User: The target is a cytidylate kinase-like family protein from a Verrucomicrobiota bacterium.

Target sequence: MFTEPVDFLKNYLRAVSHSGTRPGNPPMPAVAISRESGAGALTIATLVAKELDVKCSGDPSRSWTVLDQNLVTKILEDHSLSKRIGEFMPEDRRFPLSESFEFLLGLHPRSGMLREFAKHTIRKLAMTGNVILVGRGAAIITAQLPYVLRVRLVAPFDFRVRNFARSHGITEENAVRIVRANDAARRRYVRAYLNVDVTEPSHYDLVINTGSNGFERVARIICAAVEDLVWRERGQNLAAASD

Starting nanobody, numbered sequentially: QVQLVESGGGLVQAGDSLRLSCAASGRTYLLITMAWFRQAPGKEREFVAAIRLSGGSTYYADSVRGRFTISKDNAKNTVNLRMNSLKSEDTAIYYCAAGPANIKLLAGNPGLANYWGQGTQVTVSS

Computed backbone of the complex, before any changes:
């Protein structure tokens, strides 16, 4: 039985938001990436994680993790794996995801309830901090969380086809079909599960063209935006009385 | 795709040392963490050691801390496990694993590893 899932999330968010100057603990940000197929999202996410780790060198508890679409799916579908991830969160943030799943199954099993379980799990992953979530609508789902940078990666179609073909060792002719199918499936998924257009720019803090910028430059831009996001949220807490 | 190939296993006596190597090839730029796991007959796969490829942070299981050393050579895309003061309890198949999860998450959750090697046998006789 998921014991009081709404109360856990509320209590966690209150703990994070009650101090304008947290005693000795900086905010732990997260990044949520939406992307067009072939735009280089996983490569860029890996570069971001590596760069942010350099800035936090020597502290394994602040190491960054990339959770791509497949790993997020494994977490949602593997009840045992979700429980283990909860055990590696900081003690003050541990939450047994297995109880969430049992609660949903104890109610009448419907796709809407499993959808809400997935959203809550993605939000909890983002709140652990120092994670980069790729896909599964994470950028839409995390919109109300204060320390999550939401990014959409795009690129011209011909660039995405070439990059996809090279990365997967296939012909460009085959890559065209797959890139189109992936983008269509992602648009359908987000429309069906979240009732929004994944391509709408106003969902994101940044929309970046990876074809014109190169993946290392895009990673540096994202890293700088993560640092700016933490600074801005701290500044908002200090200036909350201004009209 | 990433491929991982282990080498260096063998038969040794208790108290001996042995060095395992794991070579990564393919899309190695996607790797953040590499780790060693081991599996004795009839037991579940257990964590041994991990290393973060950027910065070089390491993490060890309690059973091997002080005896085993994990190290990396990023130019060769290899990770080594130097095993000193071997005990009969160290007898197992040793697997190299890798992926984008951080050291502690991968250590506790082998299912988060995207890539696995075929394994190399280490046998420690008394």
């Amino acid at each position: 039985m998921f014991t009081e899932p709404v109360d856990f999330l509320k209590n966690y968010l209150r703990a994070v938001s009650h101090s304008g100057t947290r005693p000795g603990n900086p905010p732990m940000p997260a990044v949520a990436i939406s992307r067009e197929s072939g735009a280089g999202a996983l490569t860029i996410a890996t570069l971001v994680a590596k760069e942010l780790d350099v800035k936090c060198s020597g502290d394994p508890s602040r190491s960054w993790t990339v959770l791509d679409q497949n790993l997020v799916t494994k977490i949602l579908e593997d009840h045992s794996l979700s429980k283990r991830i909860g055990e590696f969160m900081p003690e003050d943030r541990r939450f047994p995801l297995s109880e969430s799943f049992e609660f949903l199954l104890g109610l009448h099993p419907r796709s809407g309830m499993l959808r809400e379980f997935a959203k809550h799990t993605i939000r909890k992953l983002a709140m652990t901090g120092n994670v980069i979530l790729v896909g599964r609508g994470a950028a839409i789902i995390t919109a109300q969380l204060p320390y999550v940078l939401r990014v959409r990666l795009v690129a011209p179609f011909d660039f995405r086809v070439r990059n996809f073909a090279r990365s997967h060792g296939i012909t460009e002719e085959n890559a065209v079909r797959i890139v189109r199918a992936n983008d269509a499936a992602r648009r359908r998924y987000v429309r069906a599960y979240l009732n929004v257009d994944v391509t709408e720019p106003s969902h994101y803090d940044l929309v970046i063209n990876t074809g014109s910028n190169g993946f290392e430059r895009v990673a540096r831009i994202i890293c700088a935006a993560v640092e700016d996001l933490v600074w801005r949220e701290r500044g908002q807490n200090l200036a909350a009385a201004s009209d | 795709q990433v491929q991982l190939v282990e080498s260096g296993g063998g038969l040794v006596q208790a108290g001996d040392s042995l060095r395992l190597s794991c070579a990564a090839s393919g899309r190695t730029y996607l790797l953040i963490t590499m780790a060693w796991f081991r599996q004795a007959p009839g037991k579940e796969r257990e964590f041994v050691a991990a290393i973060r490829l950027s910065g070089g942070s390491t993490y060890y299981a309690d059973s091997v801390r002080g005896r085993f050393t994990i190290s990396k050579d990023n130019a060769k895309n290899t990770v080594n496990l130097r095993m000193n003061s071997l005990k009969s309890e160290d007898t197992a198949i040793y697997y190299c694993a890798a992926g984008p999860a951080n050291i502690k998450l991968l250590a506790g959750n082998p299912g988060l590893a995207n890539y696995w090697g075929q394994g190399t046998q280490v046998t420690v006789s008394s």

Advisor: Every structure and outcome here is computed, and none is measured.

User: How does the binder fare with Leu30→Ile + Gly111→Leu?

Advisor: It ranks far worse than the start. Leu30, in CDR1, originally rests against the target's Leu42, while Gly111, in CDR3, only grazes the target's Lys74. The variant has no reliable pose. Branching near the backbone at 30 or added bulk at 111 could each be responsible.

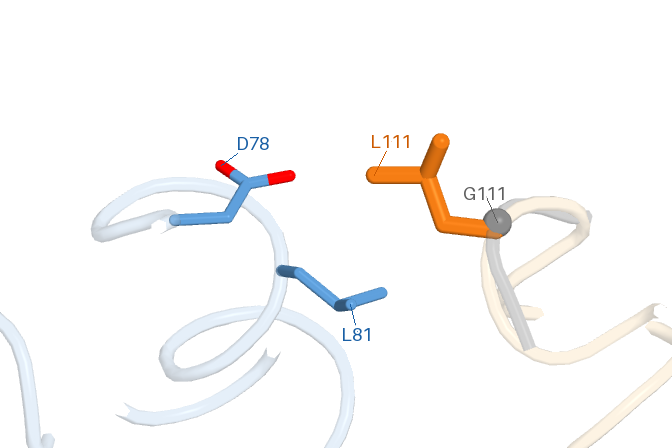
Gly111→Leu laid onto the starting pose near target Asp78 and Leu81, with the old side chain gray, the new one orange and target residues blue. In every panel, a dashed line is a polar contact in that particular model; the discussion ignores those that don't recur across predictions.

User: What about Asn102→Thr + Asn109→Arg, both in CDR3?

Advisor: This pair also ranks far worse, and its placement is uncertain. In the start, Asn102 touches the target's Ser63 and hydrogen-bonds to its strand residue Thr65, while Asn109 has no lasting contact. The shorter threonine may miss that bonding geometry, though the arginine could be at fault.

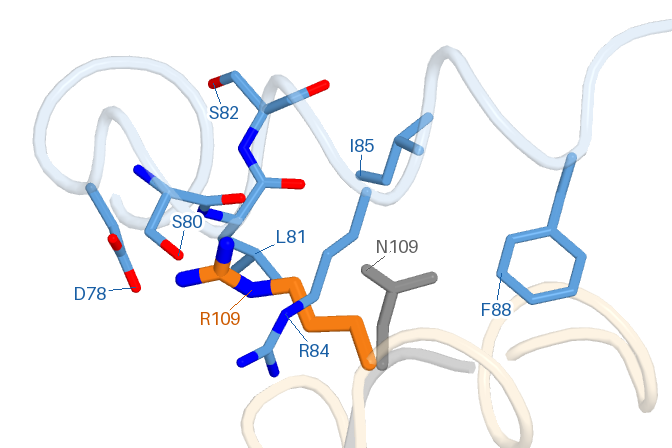
Asn109→Arg laid onto the starting pose near target Asp78, Leu81 and Arg84.

User: And Lys104→Gly?

Advisor: The variant ranks worse. Lys104, in CDR3, has no consistent hold on the target, so lost contacts don't explain why the pose becomes unreliable. Glycine may make the loop too flexible.

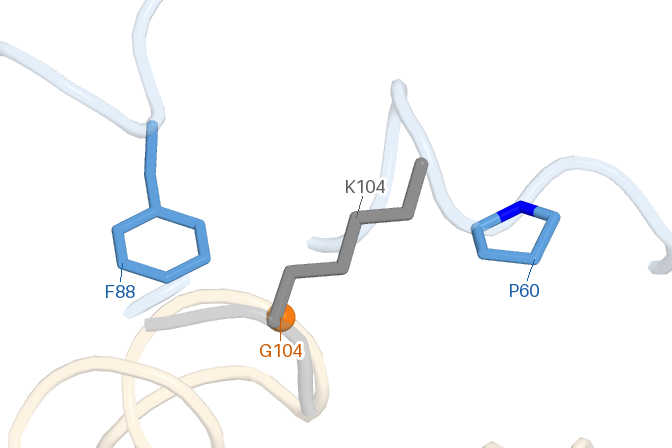
Lys104→Gly laid onto the starting pose near target Pro60 and Phe88.

User: What happens with Gly55→Ser + Gly108→Glu?

Advisor: It ranks better than the start and becomes the current lead. Position 55, in CDR2, makes no steady contact before or after. Glu108, in CDR3, brushes the target's helical Asn11 and Ala15, where glycine had no lasting contact, and the binder's framework Trp116 now meets the target's Phe2. Replacing glycines may steady the loops, but neither swap can be credited alone.

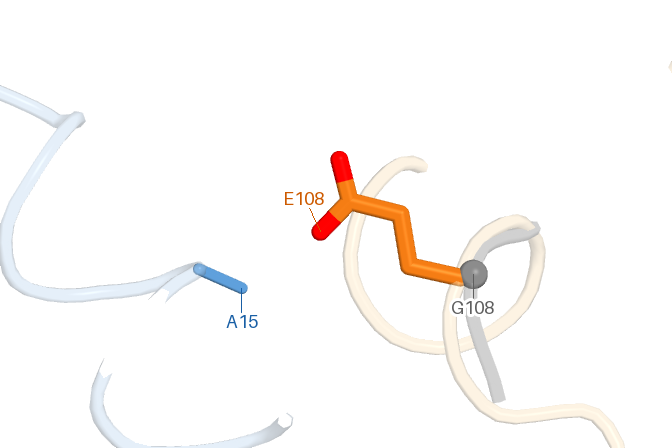
Gly108→Glu near target Ala15, with the old binder laid onto the new pose.

User: On that design, what does Leu30→Phe do?

Advisor: It ranks far worse than the current lead. Leucine's nonpolar contact with the target's Leu42 gives way to an uncertain pose. This spot on the helix may suit leucine's shape too closely to accept a rigid ring.

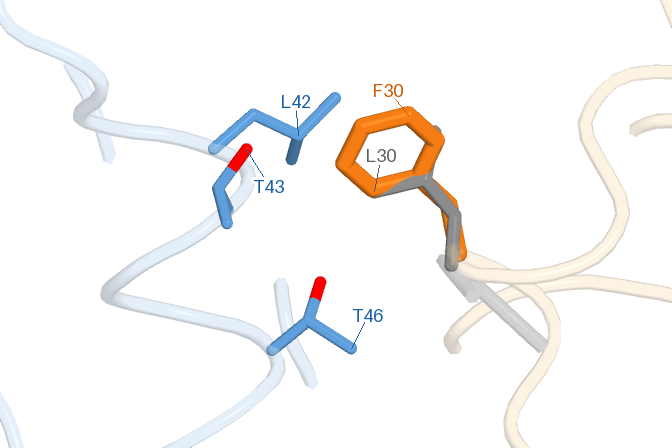
Leu30→Phe beside target Leu42, Thr43 and Thr46.

User: How about Pro100→Arg in CDR3?

Advisor: This one ranks far better and takes over as the current lead. Proline lies against the target's Val66 and Leu71, with a backbone-to-backbone hydrogen bond to Val66. Arginine keeps the bond and the Val66 contact, trades Leu71 for the target's Leu42, and forms a salt bridge with the target's Asp68. Escaping proline's rigid ring may matter as much as those additions.

Elsewhere, binder residues Gln1, Leu30 and Ile32 pick up target residues His168, Thr43 and Lys50 respectively, while the binder's Ser54 lets go of the target's Lys50 and Asp53.

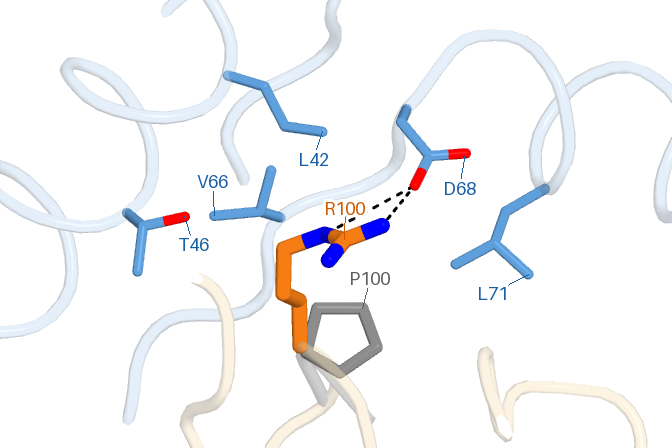
Pro100→Arg among target Leu42, Val66, Asp68 and Leu71.

User: Where does Leu30→Ser + Arg52→Tyr land?

Advisor: It ranks far worse, with a shifted pose. Leu30 covers the target's Leu42 and Thr43, whereas serine only skims its Leu42 and Thr46. Arg52, in CDR2, forms a salt bridge with the target's Asp53 and bonds to its Trp64 backbone. Tyrosine gives up both, touching and hydrogen-bonding to the target's Ser63. Either swap could be costly, though every replacement of Leu30 so far accompanies a large drop.

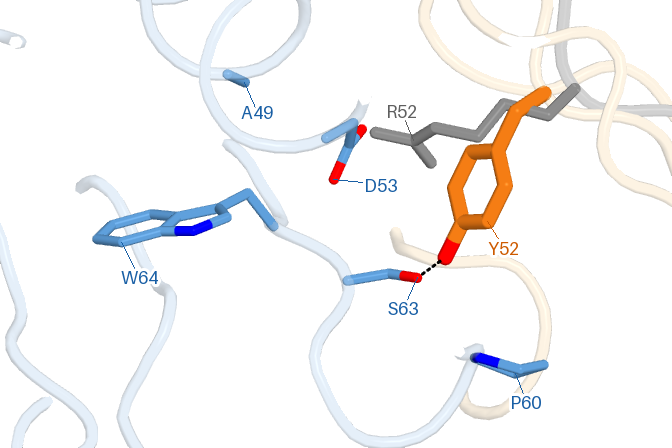
Arg52→Tyr near target Asp53, Ser63 and Trp64.

User: What about Arg27→Leu + Asn109→Val?

Advisor: Again the variant ranks far worse, and no dependable pose emerges. In the current lead, CDR1's Arg27 leans on the target's Ser167. Asn109 by now sits against the target's Phe8, Asn11 and Tyr12, hydrogen-bonding to the Tyr12 backbone. Both swaps remove polar side chains, and their effects can't be separated.

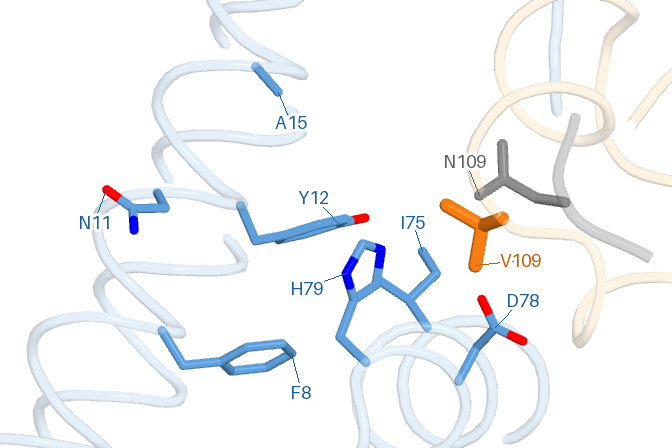
Asn109→Val near target Phe8, Asn11, Tyr12 and Ala15.

User: And Asn109→Gly alone?

Advisor: That ranks worse. Glycine keeps none of asparagine's contacts with that target helix, and the binder's Gln1 leaves the target's His168. With this swap isolated, the asparagine does seem useful, perhaps for its compact polar side chain or for shaping the loop.

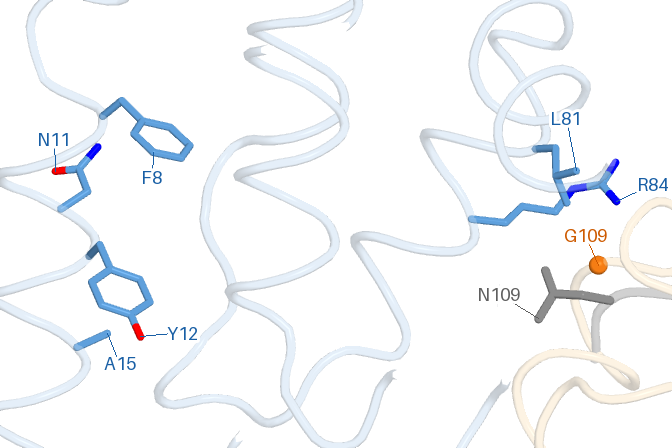
Asn109→Gly near target Phe8, Asn11, Tyr12 and Ala15.

User: How does Arg100→Phe + Gly111→Pro compare?

Advisor: The pair ranks worse, and the pose moves. Phenylalanine keeps the contacts with the target's Leu42 and Val66, including the backbone bond, but lies against its Asp68 with no salt bridge. Pro111 makes a backbone hydrogen bond to the target's Lys74, which glycine only grazes. A ring beside an acidic group may be unfavorable, or proline may strain the loop.

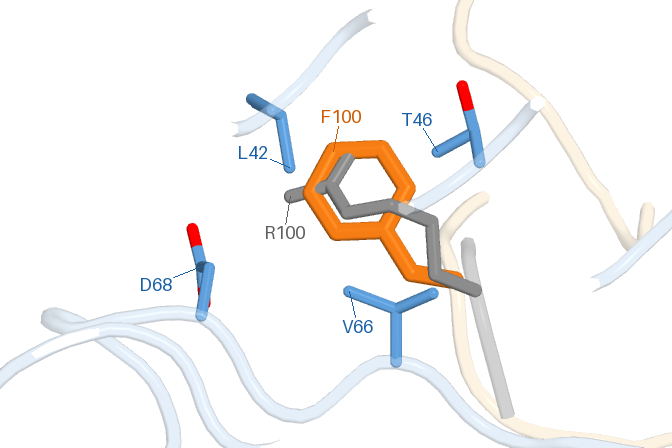
Arg100→Phe among target Leu42, Thr46, Val66 and Asp68.

User: What comes of Leu105→Ser + Asn114→Asp in CDR3?

Advisor: It ranks far worse, with no trustworthy pose. In the current lead, Leu105 nestles against the target's Tyr12, Val16 and Thr65, and Asn114 hydrogen-bonds to the target's Asp68. Serine removes nonpolar surface, while aspartate would bring two negative charges together. Either could explain the drop.

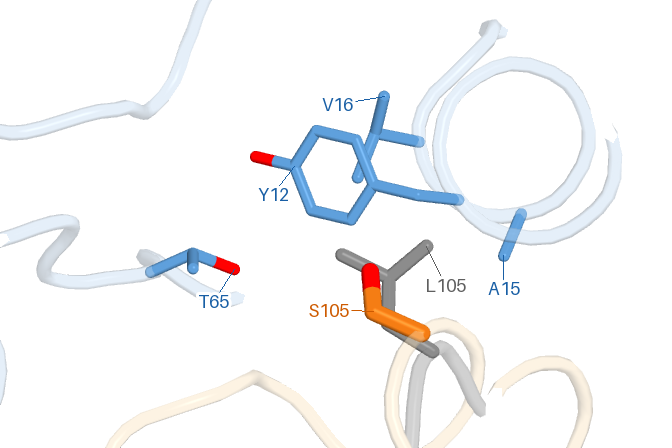
Leu105→Ser near target Tyr12, Val16 and Thr65.

User: And Arg100→Thr?

Advisor: It ranks about level, so the current lead keeps its arginine. Threonine loses the target's Asp68 and Leu42, but holds the contact and backbone bond with the target's Val66 and adds another hydrogen bond to that backbone. The pose shifts, and the binder's Gly111 bonds to the target's Lys74. The salt bridge therefore looks dispensable, perhaps because other polar contacts can replace it.

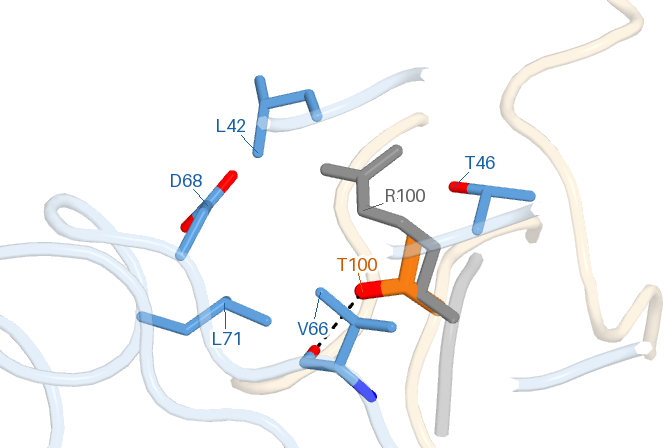
Arg100→Thr among target Leu42, Val66, Asp68 and Leu71.

User: What about Asn102→Gln + Leu112→Gly?

Advisor: This variant ranks worse. The longer glutamine keeps only its backbone bond to the target's Thr65, losing asparagine's side-chain bond there and its hold on the target's Ser63. Leu112, in CDR3, sits against the target's Phe8 and Tyr12, while glycine just brushes its Phe8 and Leu71. Both the thinner hydrogen bonding and the lost nonpolar cover may contribute.

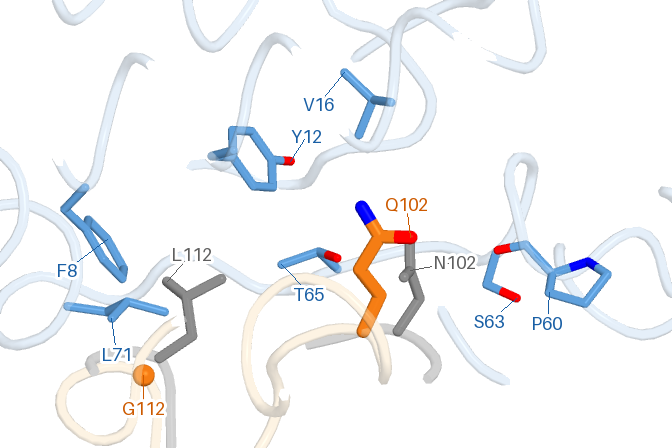
Asn102→Gln + Leu112→Gly near target Phe8, Tyr12, Ser63 and Thr65.

User: How does Ile32→Leu + Arg52→Asn fare?

Advisor: It ranks better and becomes the current lead. In CDR1, Leu32 keeps isoleucine's contacts with the target's Thr46 and Lys50 and adds Ala49 on the same helix. Asn52 hydrogen-bonds to the target's Asp53, giving up arginine's salt bridge and its contacts with the target's Ser63 and Trp64.

The binder's Ser54 returns to the target's Lys50 and Gly111 bonds to the target's Lys74, while the binder's Leu31 loses its backbone bond to Lys50. A snugger fit along the helix is plausible, but neither swap is isolated.

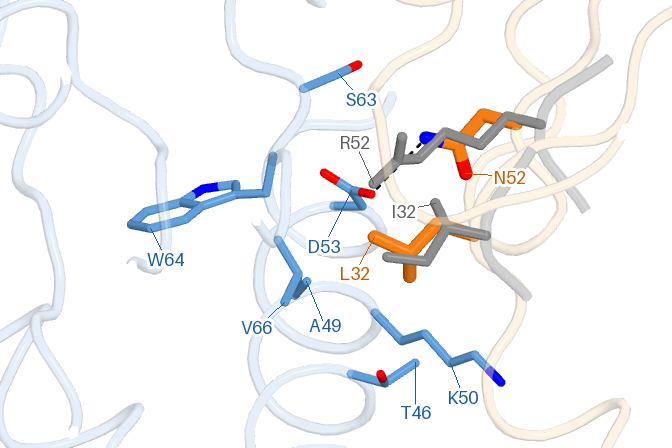
Ile32→Leu + Arg52→Asn near target Thr46, Ala49, Lys50 and Asp53.

User: Which design is best overall?

Advisor: That one, carrying Ile32→Leu + Arg52→Asn + Gly55→Ser + Pro100→Arg + Gly108→Glu. It ranks far better than the start, with a confidently predicted interface.

Its sequence: QVQLVESGGGLVQAGDSLRLSCAASGRTYLLLTMAWFRQAPGKEREFVAAINLSSGSTYYADSVRGRFTISKDNAKNTVNLRMNSLKSEDTAIYYCAAGRANIKLLAENPGLANYWGQGTQVTVSS

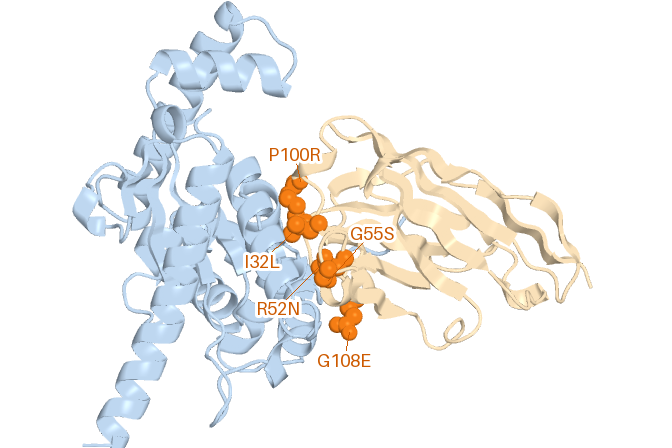
The whole final complex, with the target pale blue, the binder pale orange and side chains that differ from the start as orange spheres.

User: What does this target want from a binder?

Advisor: Along the target helix bearing Leu42, Thr46 and Lys50, the predictions favor leucine at binder position 30 and, less certainly, at 32. A hydrogen-bond donor at binder position 52 suits the target's Asp53, and it need not be charged.

At the target's Thr65 and Val66 strand, they favor hydrogen bonding from CDR3, with arginine or threonine at 100 and asparagine at 102. Around the target's Phe8 and Tyr12, they favor the binder's Asn109 and the nonpolar Leu105 and Leu112, though the evidence for those leucines and for Asn102 comes from paired swaps. Ser55 and Glu108 are favored together despite little direct contact.

The clearest things to avoid in the binder are phenylalanine at 30, proline at 100 and glycine at 104 or 109. Paired swaps also caution against isoleucine or serine at 30, bulk or proline at 111, and an acidic side chain at 114 facing the target's Asp68.